Q: How does a binder grip a mostly helical surface crowded with acidic side chains, with a few arginines and little exposed hydrocarbon? That is the problem posed by this CGNR zinc finger domain-containing protein from Streptomyces.

Target: MKRQEAPQPLELVRQFINTFDSERHTDSLETVGLARAWLTNHGFTGELTIVDEFVRQRIVDFREALRSLARANSAPDGRVDQAALRVLEDAIQDSGVHLGFHTDGRPDLAPETDTGIEGVLGRYTAIVGLAAFDGSWRRMKICLAHDCQWAFYDHSKNRSGTWCQMSECGNRSKVRAYRARHAD

Starting minibinder: DDFYDDFYDFLRYLFGYYNPDSFYRFLDDFYENYARGLSPEEIRREFERRYGKYFRRYLRRYR

A model of the two together, with the target as the first chain:
């Protein structure tokens, strides 16, 4: 949905998180073959598309850690699961994501490695890191309606958006509010 | 011995807690892709080469 899209390159992270779709009961990373196809179709080449069951599981764990990080932007208490933090910190360490500078002095983040699972995770980690520094990461949210879990970018002025803009999610919330006002 | 017990616990930690079928898929996948035709010692070296970093990290955190 284009209204839910983040600015590039952060949109790549939203698409990655949304490889799991709880409403449709689908997961684009469910098997080794599916995960390899997804990576190939989303800008990874060569050794970055080599997937076995170990690699597939590490990619899935990382996706869910990113979802947990984004969920903190949606939740009132703003807390990230400690297991998720360990997964994210391991990805930073394994990929060697590091600070660099452009010739005009702007900072950048880049992974040290461009191979294997570490290269895949490093690309996403660098994007999230830069988005955290420029403030845009706080707009990446997880829809909390009816266990939807869809990642969306909150374009609202006050960063107050709470739903992905799928009509079913919004309709269910309106129906619950109506029933609550008319409960006897 | 203690190595195989620790290694089994490591694999259970990685695969069995949330998706037990992934544990057995990993074992089959490792055998078919990397271990077929290798001696037991060659299998151990291949496993260490691919996964030893993650196993040692597990041991430092949980053992």
């Amino acid at each position: 949905m284009k209204r839910q899209e983040a600015p590039q390159p952060l949109e790549l992270v939203r698409q990655f998180i949304n490889t799991f779709d709880s409403e449709r009961h689908t997961d684009s990373l469910e098997t080794v073959g599916l995960a390899r196809a997804w990576l190939t179709n989303h800008g990874f080449t060569g050794e970055l598309t080599i997937v076995d069951e170990f690699v597939r599981q590490r990619i899935v764990d990382f996706r869910e850690a990113l979802r947990s990080l984004a969920r903190a932007n949606s939740a009132p208490d703003g807390r990230v699961d400690q297991a998720a933090l360990r997964v994210l910190e391991d990805a930073i360490q394994d990929s060697g994501v590091h600070l660099g500078f452009h010739t005009d002095g702007r900072p950048d983040l880049a992974p040290e490695t461009d191979t294997g699972i570490e290269g895949v995770l490093g690309r996403y980690t660098a994007i999230v890191g830069l988005a955290a520094f420029d403030g845009s990461w706080r707009r990446m949210k997880i829809c909390l309606a009816h266990d939807c879990q869809w990642a969306f970018y909150d374009h609202s002025k006050n960063r107050s958006g709470t739903w992905c803009q799928m009509s079913e999610c919004g309709n269910r919330s309106k129906v619950r509010a109506y029933r609550a006002r008319h409960a006897d | 011995d203690d190595f195989y017990d620790d290694f089994y616990d490591f694999l259970r930690y990685l695969f069995g807690y949330y998706n037990p079928d992934s544990f057995y898929r990993f074992l089959d996948d490792f055998y078919e892709n990397y271990a077929r035709g290798l001696s037991p010692e060659e299998i151990r070296r291949e496993f260490e080469r691919r996964y030893g970093k993650y196993f040692r990290r597990y041991l430092r955190r949980y053992r």

A: Water competes for charged groups, so a binder generally needs both complementary charges and close packing. Every structure and outcome here is computed, not measured. Each candidate carries mutations to the template, the best binder so far.

Q: Take Y54W+R57Y. Binder Y54 lies against target F54 and hydrogen-bonds to E118, while binder R57 forms salt bridges with target D90 and D94. What is the predicted effect on binding?

A: Decline. No reliable bound structure emerges. Losing the hydroxyl at 54 and the charge at 57 may leave those acids without partners.

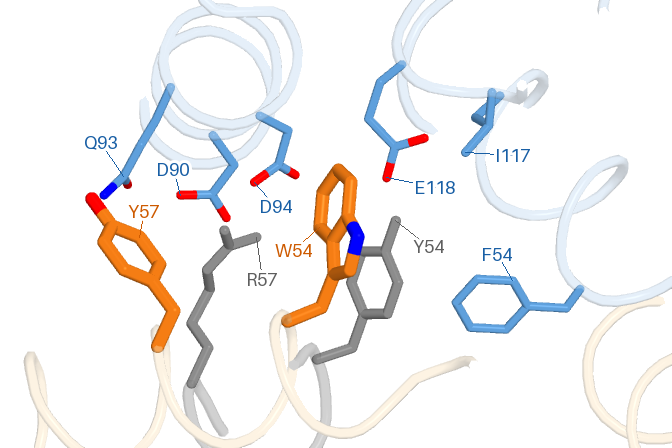
Y54W+R57Y overlaid near target F54, D90, D94 and E118, with old side chains gray, new ones orange and target residues blue. The close-ups each come from a single predicted structure, whose polar contacts are dashed; only those that persist from model to model count as bonds in the text.

Q: L14Y+F26Y alters two residues touching target F54, the first also reaching R58 and the second E53. Improvement or regression?

A: A predicted regression, with uncertain placement. Burying a hydroxyl may be costly, but this pair cannot show at which position.

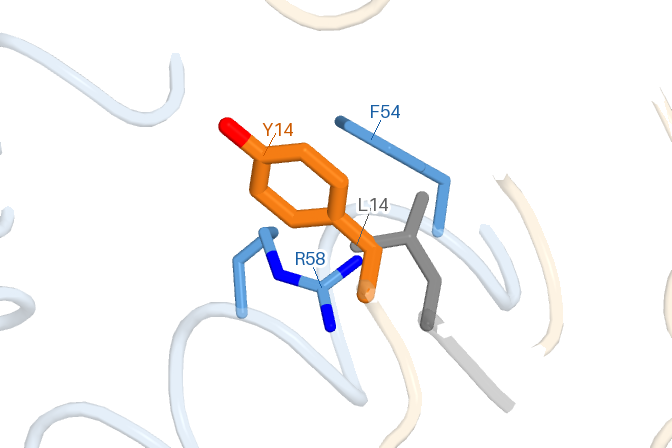
L14Y overlaid near target F54 and R58.

Q: What would you expect from S22E+Y51M? The serine hydrogen-bonds to target R56, and the tyrosine rests on target F54.

A: Expect weaker binding, likely. The docking is unresolved, but glutamate may repel target E53, and methionine gives up aromatic packing.

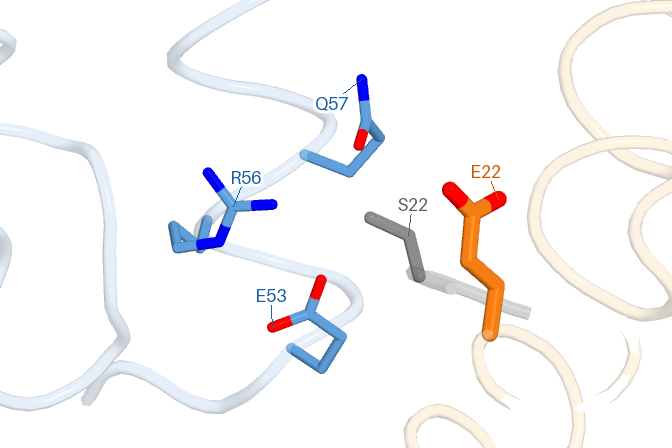
S22E overlaid near target E53, R56 and Q57.

Q: L14V+Y54R replaces two neighbors of target F54, including the hydrogen-bond partner of E118. Your prediction?

A: Decline. The binder finds no convincing position. Arginine could pair with that glutamate, but perhaps replaces the ring's packing poorly.

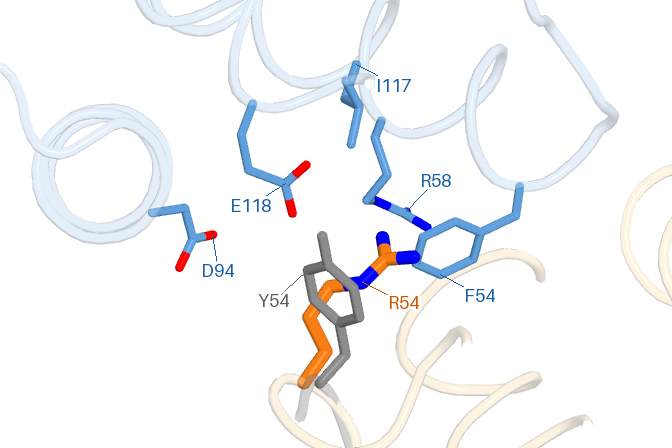
Y54R overlaid near target F54, R58 and E118.

Q: In D29R+R57S, the original aspartate touches target E53 and sits near like-charged D52, while the original arginine pairs with target D90 and D94. Better or worse?

A: Worse, in the prediction, with no dependable geometry. Removing two salt bridges may outweigh any relief from repulsion.

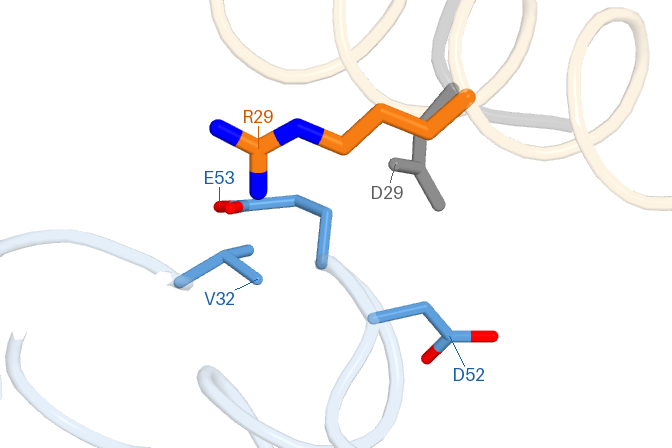
D29R overlaid near target D52 and E53.

Q: What should F26W+Y34F do? Binder F26 contacts target E53 and F54, and binder Y34 hydrogen-bonds to target D52.

A: Expect it to weaken binding. The new contacts are uncertain, though tryptophan may be too bulky and phenylalanine cannot make that hydrogen bond.

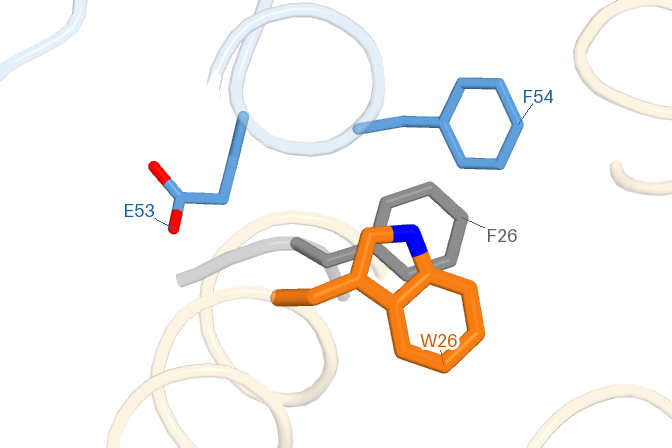
F26W beside target E53 and F54.

Q: F15Y+K53I changes a ring resting on target Q57 and a lysine paired with target D94 and E118. The computed consequence?

A: Decline. There is no trustworthy complex to inspect. Lost positive charge is a plausible cause, although neither mutation is isolated.

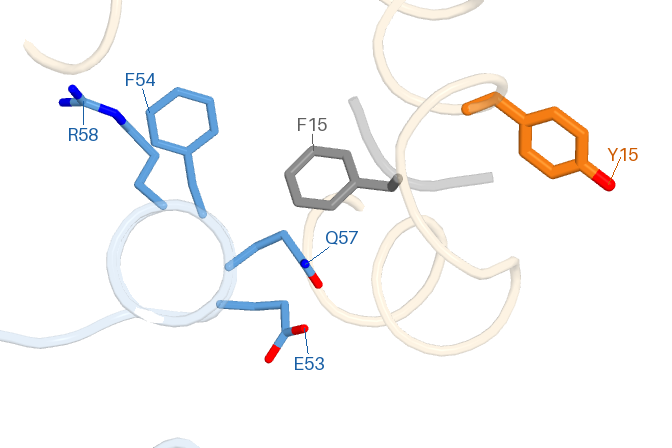
F15Y beside target F54, Q57 and R58.

Q: F26Y+R57E revisits the ring against target E53 and F54 and the arginine bridging target D90 and D94. Is it a step forward or back?

A: A predicted step back, without a settled binding mode. Glutamate facing two aspartates probably turns attraction into repulsion.

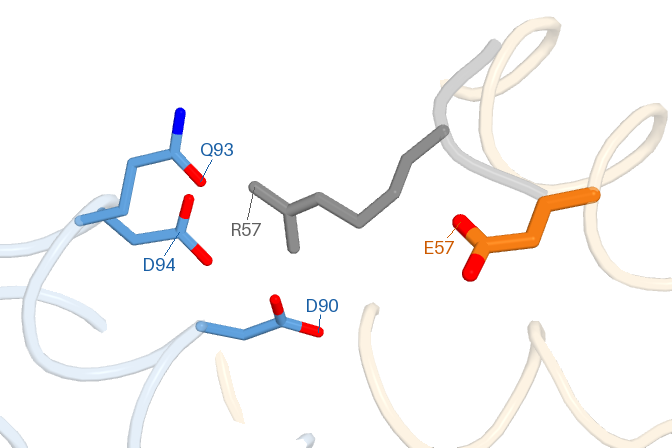
R57E overlaid near target D90, Q93 and D94.

Q: What do you anticipate for F15H+Y54A? The phenylalanine meets target Q57, and the tyrosine meets target F54 and E118.

A: Expect weaker binding, probably. The arrangement is unclear, but alanine supplies neither tyrosine's ring nor its hydroxyl, which may explain the loss.

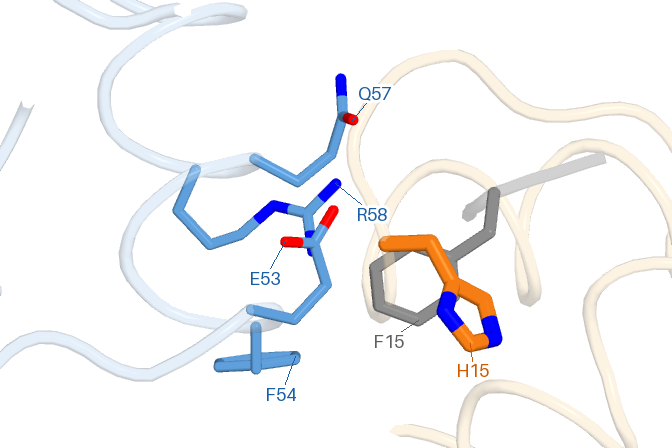
F15H overlaid near target F54, Q57 and R58.

Q: In F3Y+L14Y+I43V, only the leucine has steady target contacts, with F54 and R58. What change in binding is predicted?

A: Essentially none, so the starting design remains the template. Binder Y14 keeps both contacts. Binder Y13 and R25 gain hydrogen bonds to target D90 and the E30 backbone, respectively. Perhaps offsetting this, binder S22 loses its hydrogen bond, K53 loses its salt bridges, and R57 approaches like-charged target R58. Tolerance of L14Y here casts suspicion on its earlier companion, F26Y.

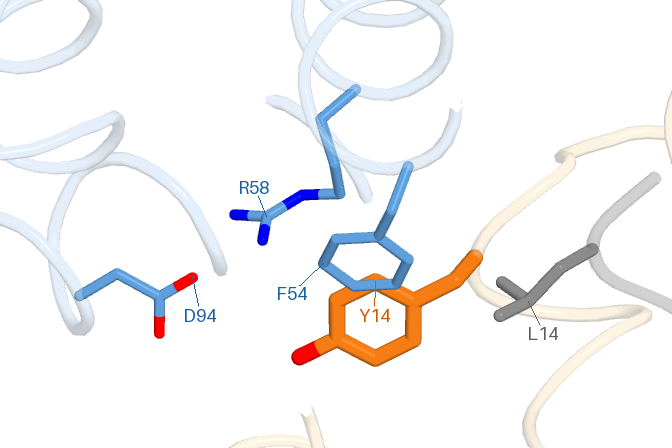
L14Y beside target F54, R58 and D94.

Q: Y34E+Y51R replaces tyrosines that hydrogen-bond to target D52 and lean on target F54, respectively. Improvement or regression?

A: A modelled regression, with no clear docking. Glutamate plausibly repels that aspartate, while arginine may cover the target's ring less well.

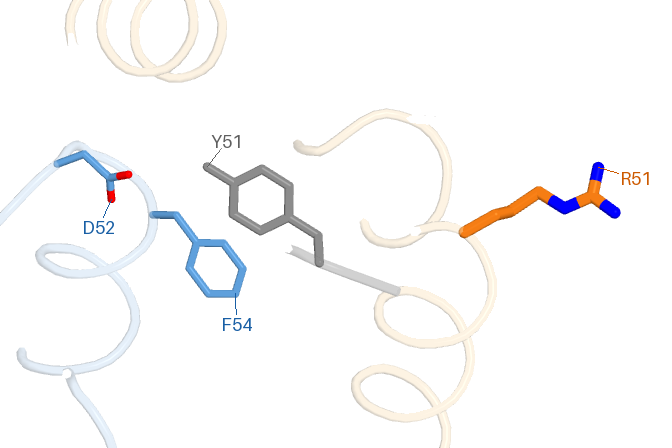
Y51R overlaid near target D52 and F54.

Q: And R25E+F26Y+Y34F? The arginine pairs with target E53 near like-charged R56, the phenylalanine touches target E53 and F54, and the tyrosine bonds to target D52.

A: Expect binding to weaken. No pose is well supported. The mutations remove a salt bridge and a hydrogen-bond donor, and either could matter, as could the added hydroxyl.

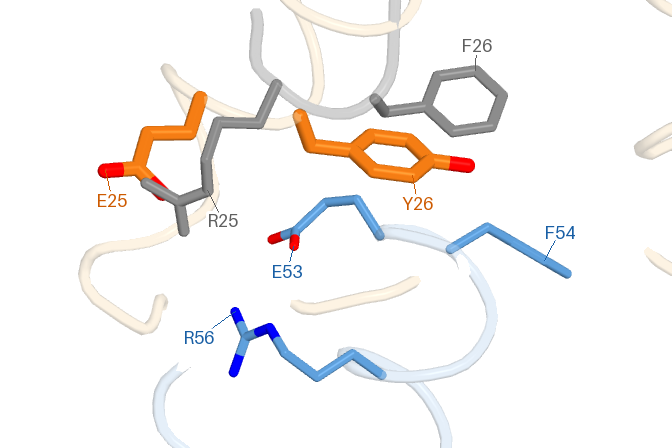
R25E+F26Y beside target E53, F54 and R56.

Q: Consider F7M+F15Q+S22F. Binder F7 has no steady contact, F15 lies on target Q57, and S22 hydrogen-bonds to target R56. A verdict on the prediction?

A: Improvement. This candidate becomes the template. Binder F22 packs against target E53 and Q57, which binder Q15 only grazes, and M7 remains unengaged. Binder Y18 now meets target E64, while binder N19 and R25 hydrogen-bond to target Q57 and the E30 backbone, respectively. A ring covering the carbon stems of polar side chains may be worth more than serine's hydrogen bond, though the three mutations share the credit.

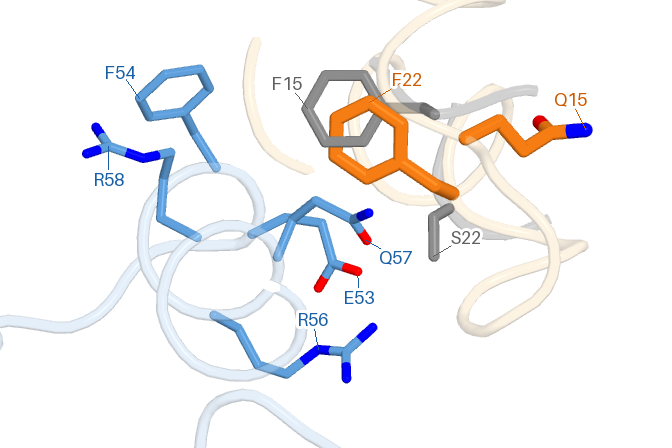
F15Q+S22F beside target E53, R56 and Q57.

Q: On that template, is Y8F+L14G better or worse? Binder Y8 has no consistent target partner, while L14 touches target F54 and hydrogen-bonds through its backbone to target Q57.

A: Far better, as computed, and both mutations carry forward. Neither new residue steadily touches the target. However, binder Q15 settles against target Q57 and D61, and binder F22 reaches target F54, while the recent contacts from binder Y18 and N19 disappear. Glycine may let the loop rearrange, but the contacts alone do not explain so large a gain.

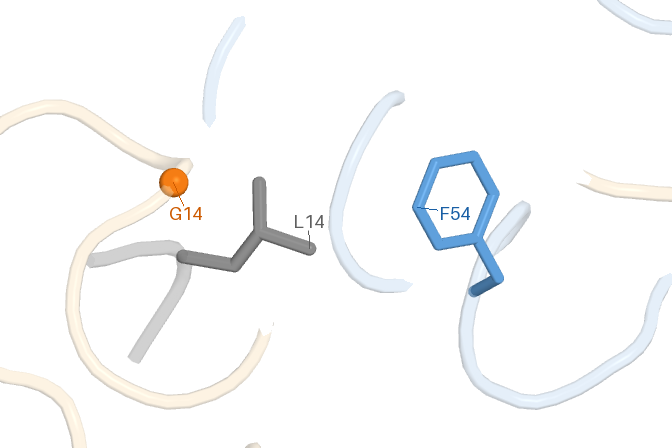
L14G beside target F54.

Q: What would you expect from adding G16A+F23L? Neither the loop glycine nor the second-helix phenylalanine steadily contacts the target.

A: Expect stronger binding, probably, so both join the template. Binder A16 nestles against target D61 and hydrogen-bonds to it through the backbone, as binder Q15 loses that partner. Binder Y17 now lies across target D61, E64 and A65. Alanine may steady a useful loop shape, although F23L could contribute indirectly.

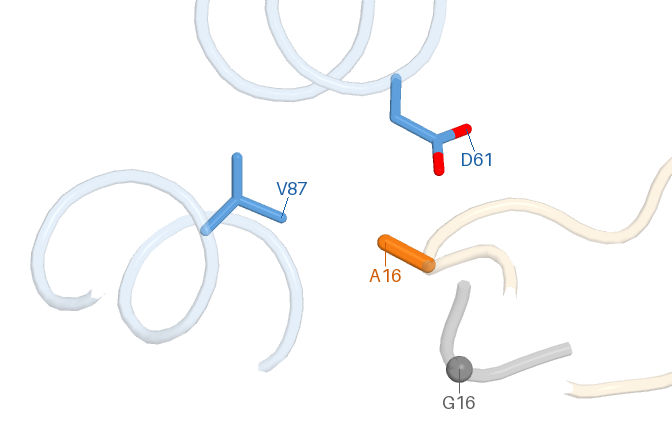
G16A beside target D61 and V87.

Q: Which design comes out best overall?

A: The one carrying F7M+Y8F+L14G+F15Q+G16A+S22F+F23L. It is predicted to bind far better than the start, with a confidently modelled interface.

Its sequence: DDFYDDMFDFLRYGQAYYNPDFLYRFLDDFYENYARGLSPEEIRREFERRYGKYFRRYLRRYR

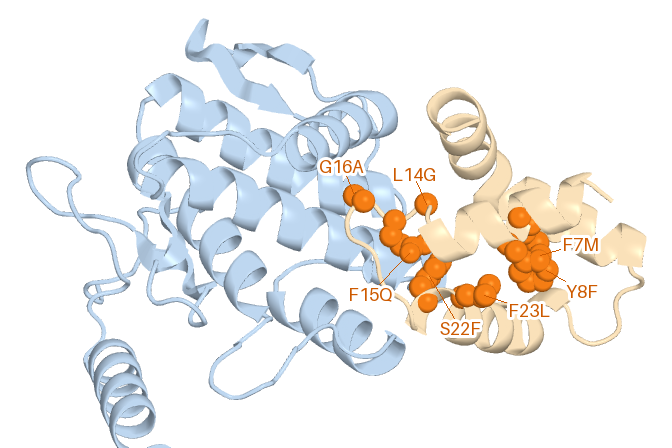
The final complex, with the target pale blue, the binder pale orange and side chains that differ from the start as orange spheres.

Q: What does this target want from a binder?

A: The predictions favor aromatic rings around target F54, supplied by binder F10, F22, F26, Y51 and Y54. Around them, they favor positive side chains facing acids: binder R25 with target E30 and E53, and binder K53, R57 and R61 with the target's D90 and D94 patch. Tyrosines add hydrogen bonds, binder Y34 and Y51 to target D52, and binder Y54 to target R58 and E118.

In the binder's loop, they favor small residues at 14 and 16, with Q15 and N19 meeting target Q57, and Y17 covering target D61, E64 and A65.

They disfavor candidates that remove salt bridges, place new acids beside target acids, or replace binder F26, Y34, Y51 or Y54. Because the mutations come in groups, each single-position preference remains an inference.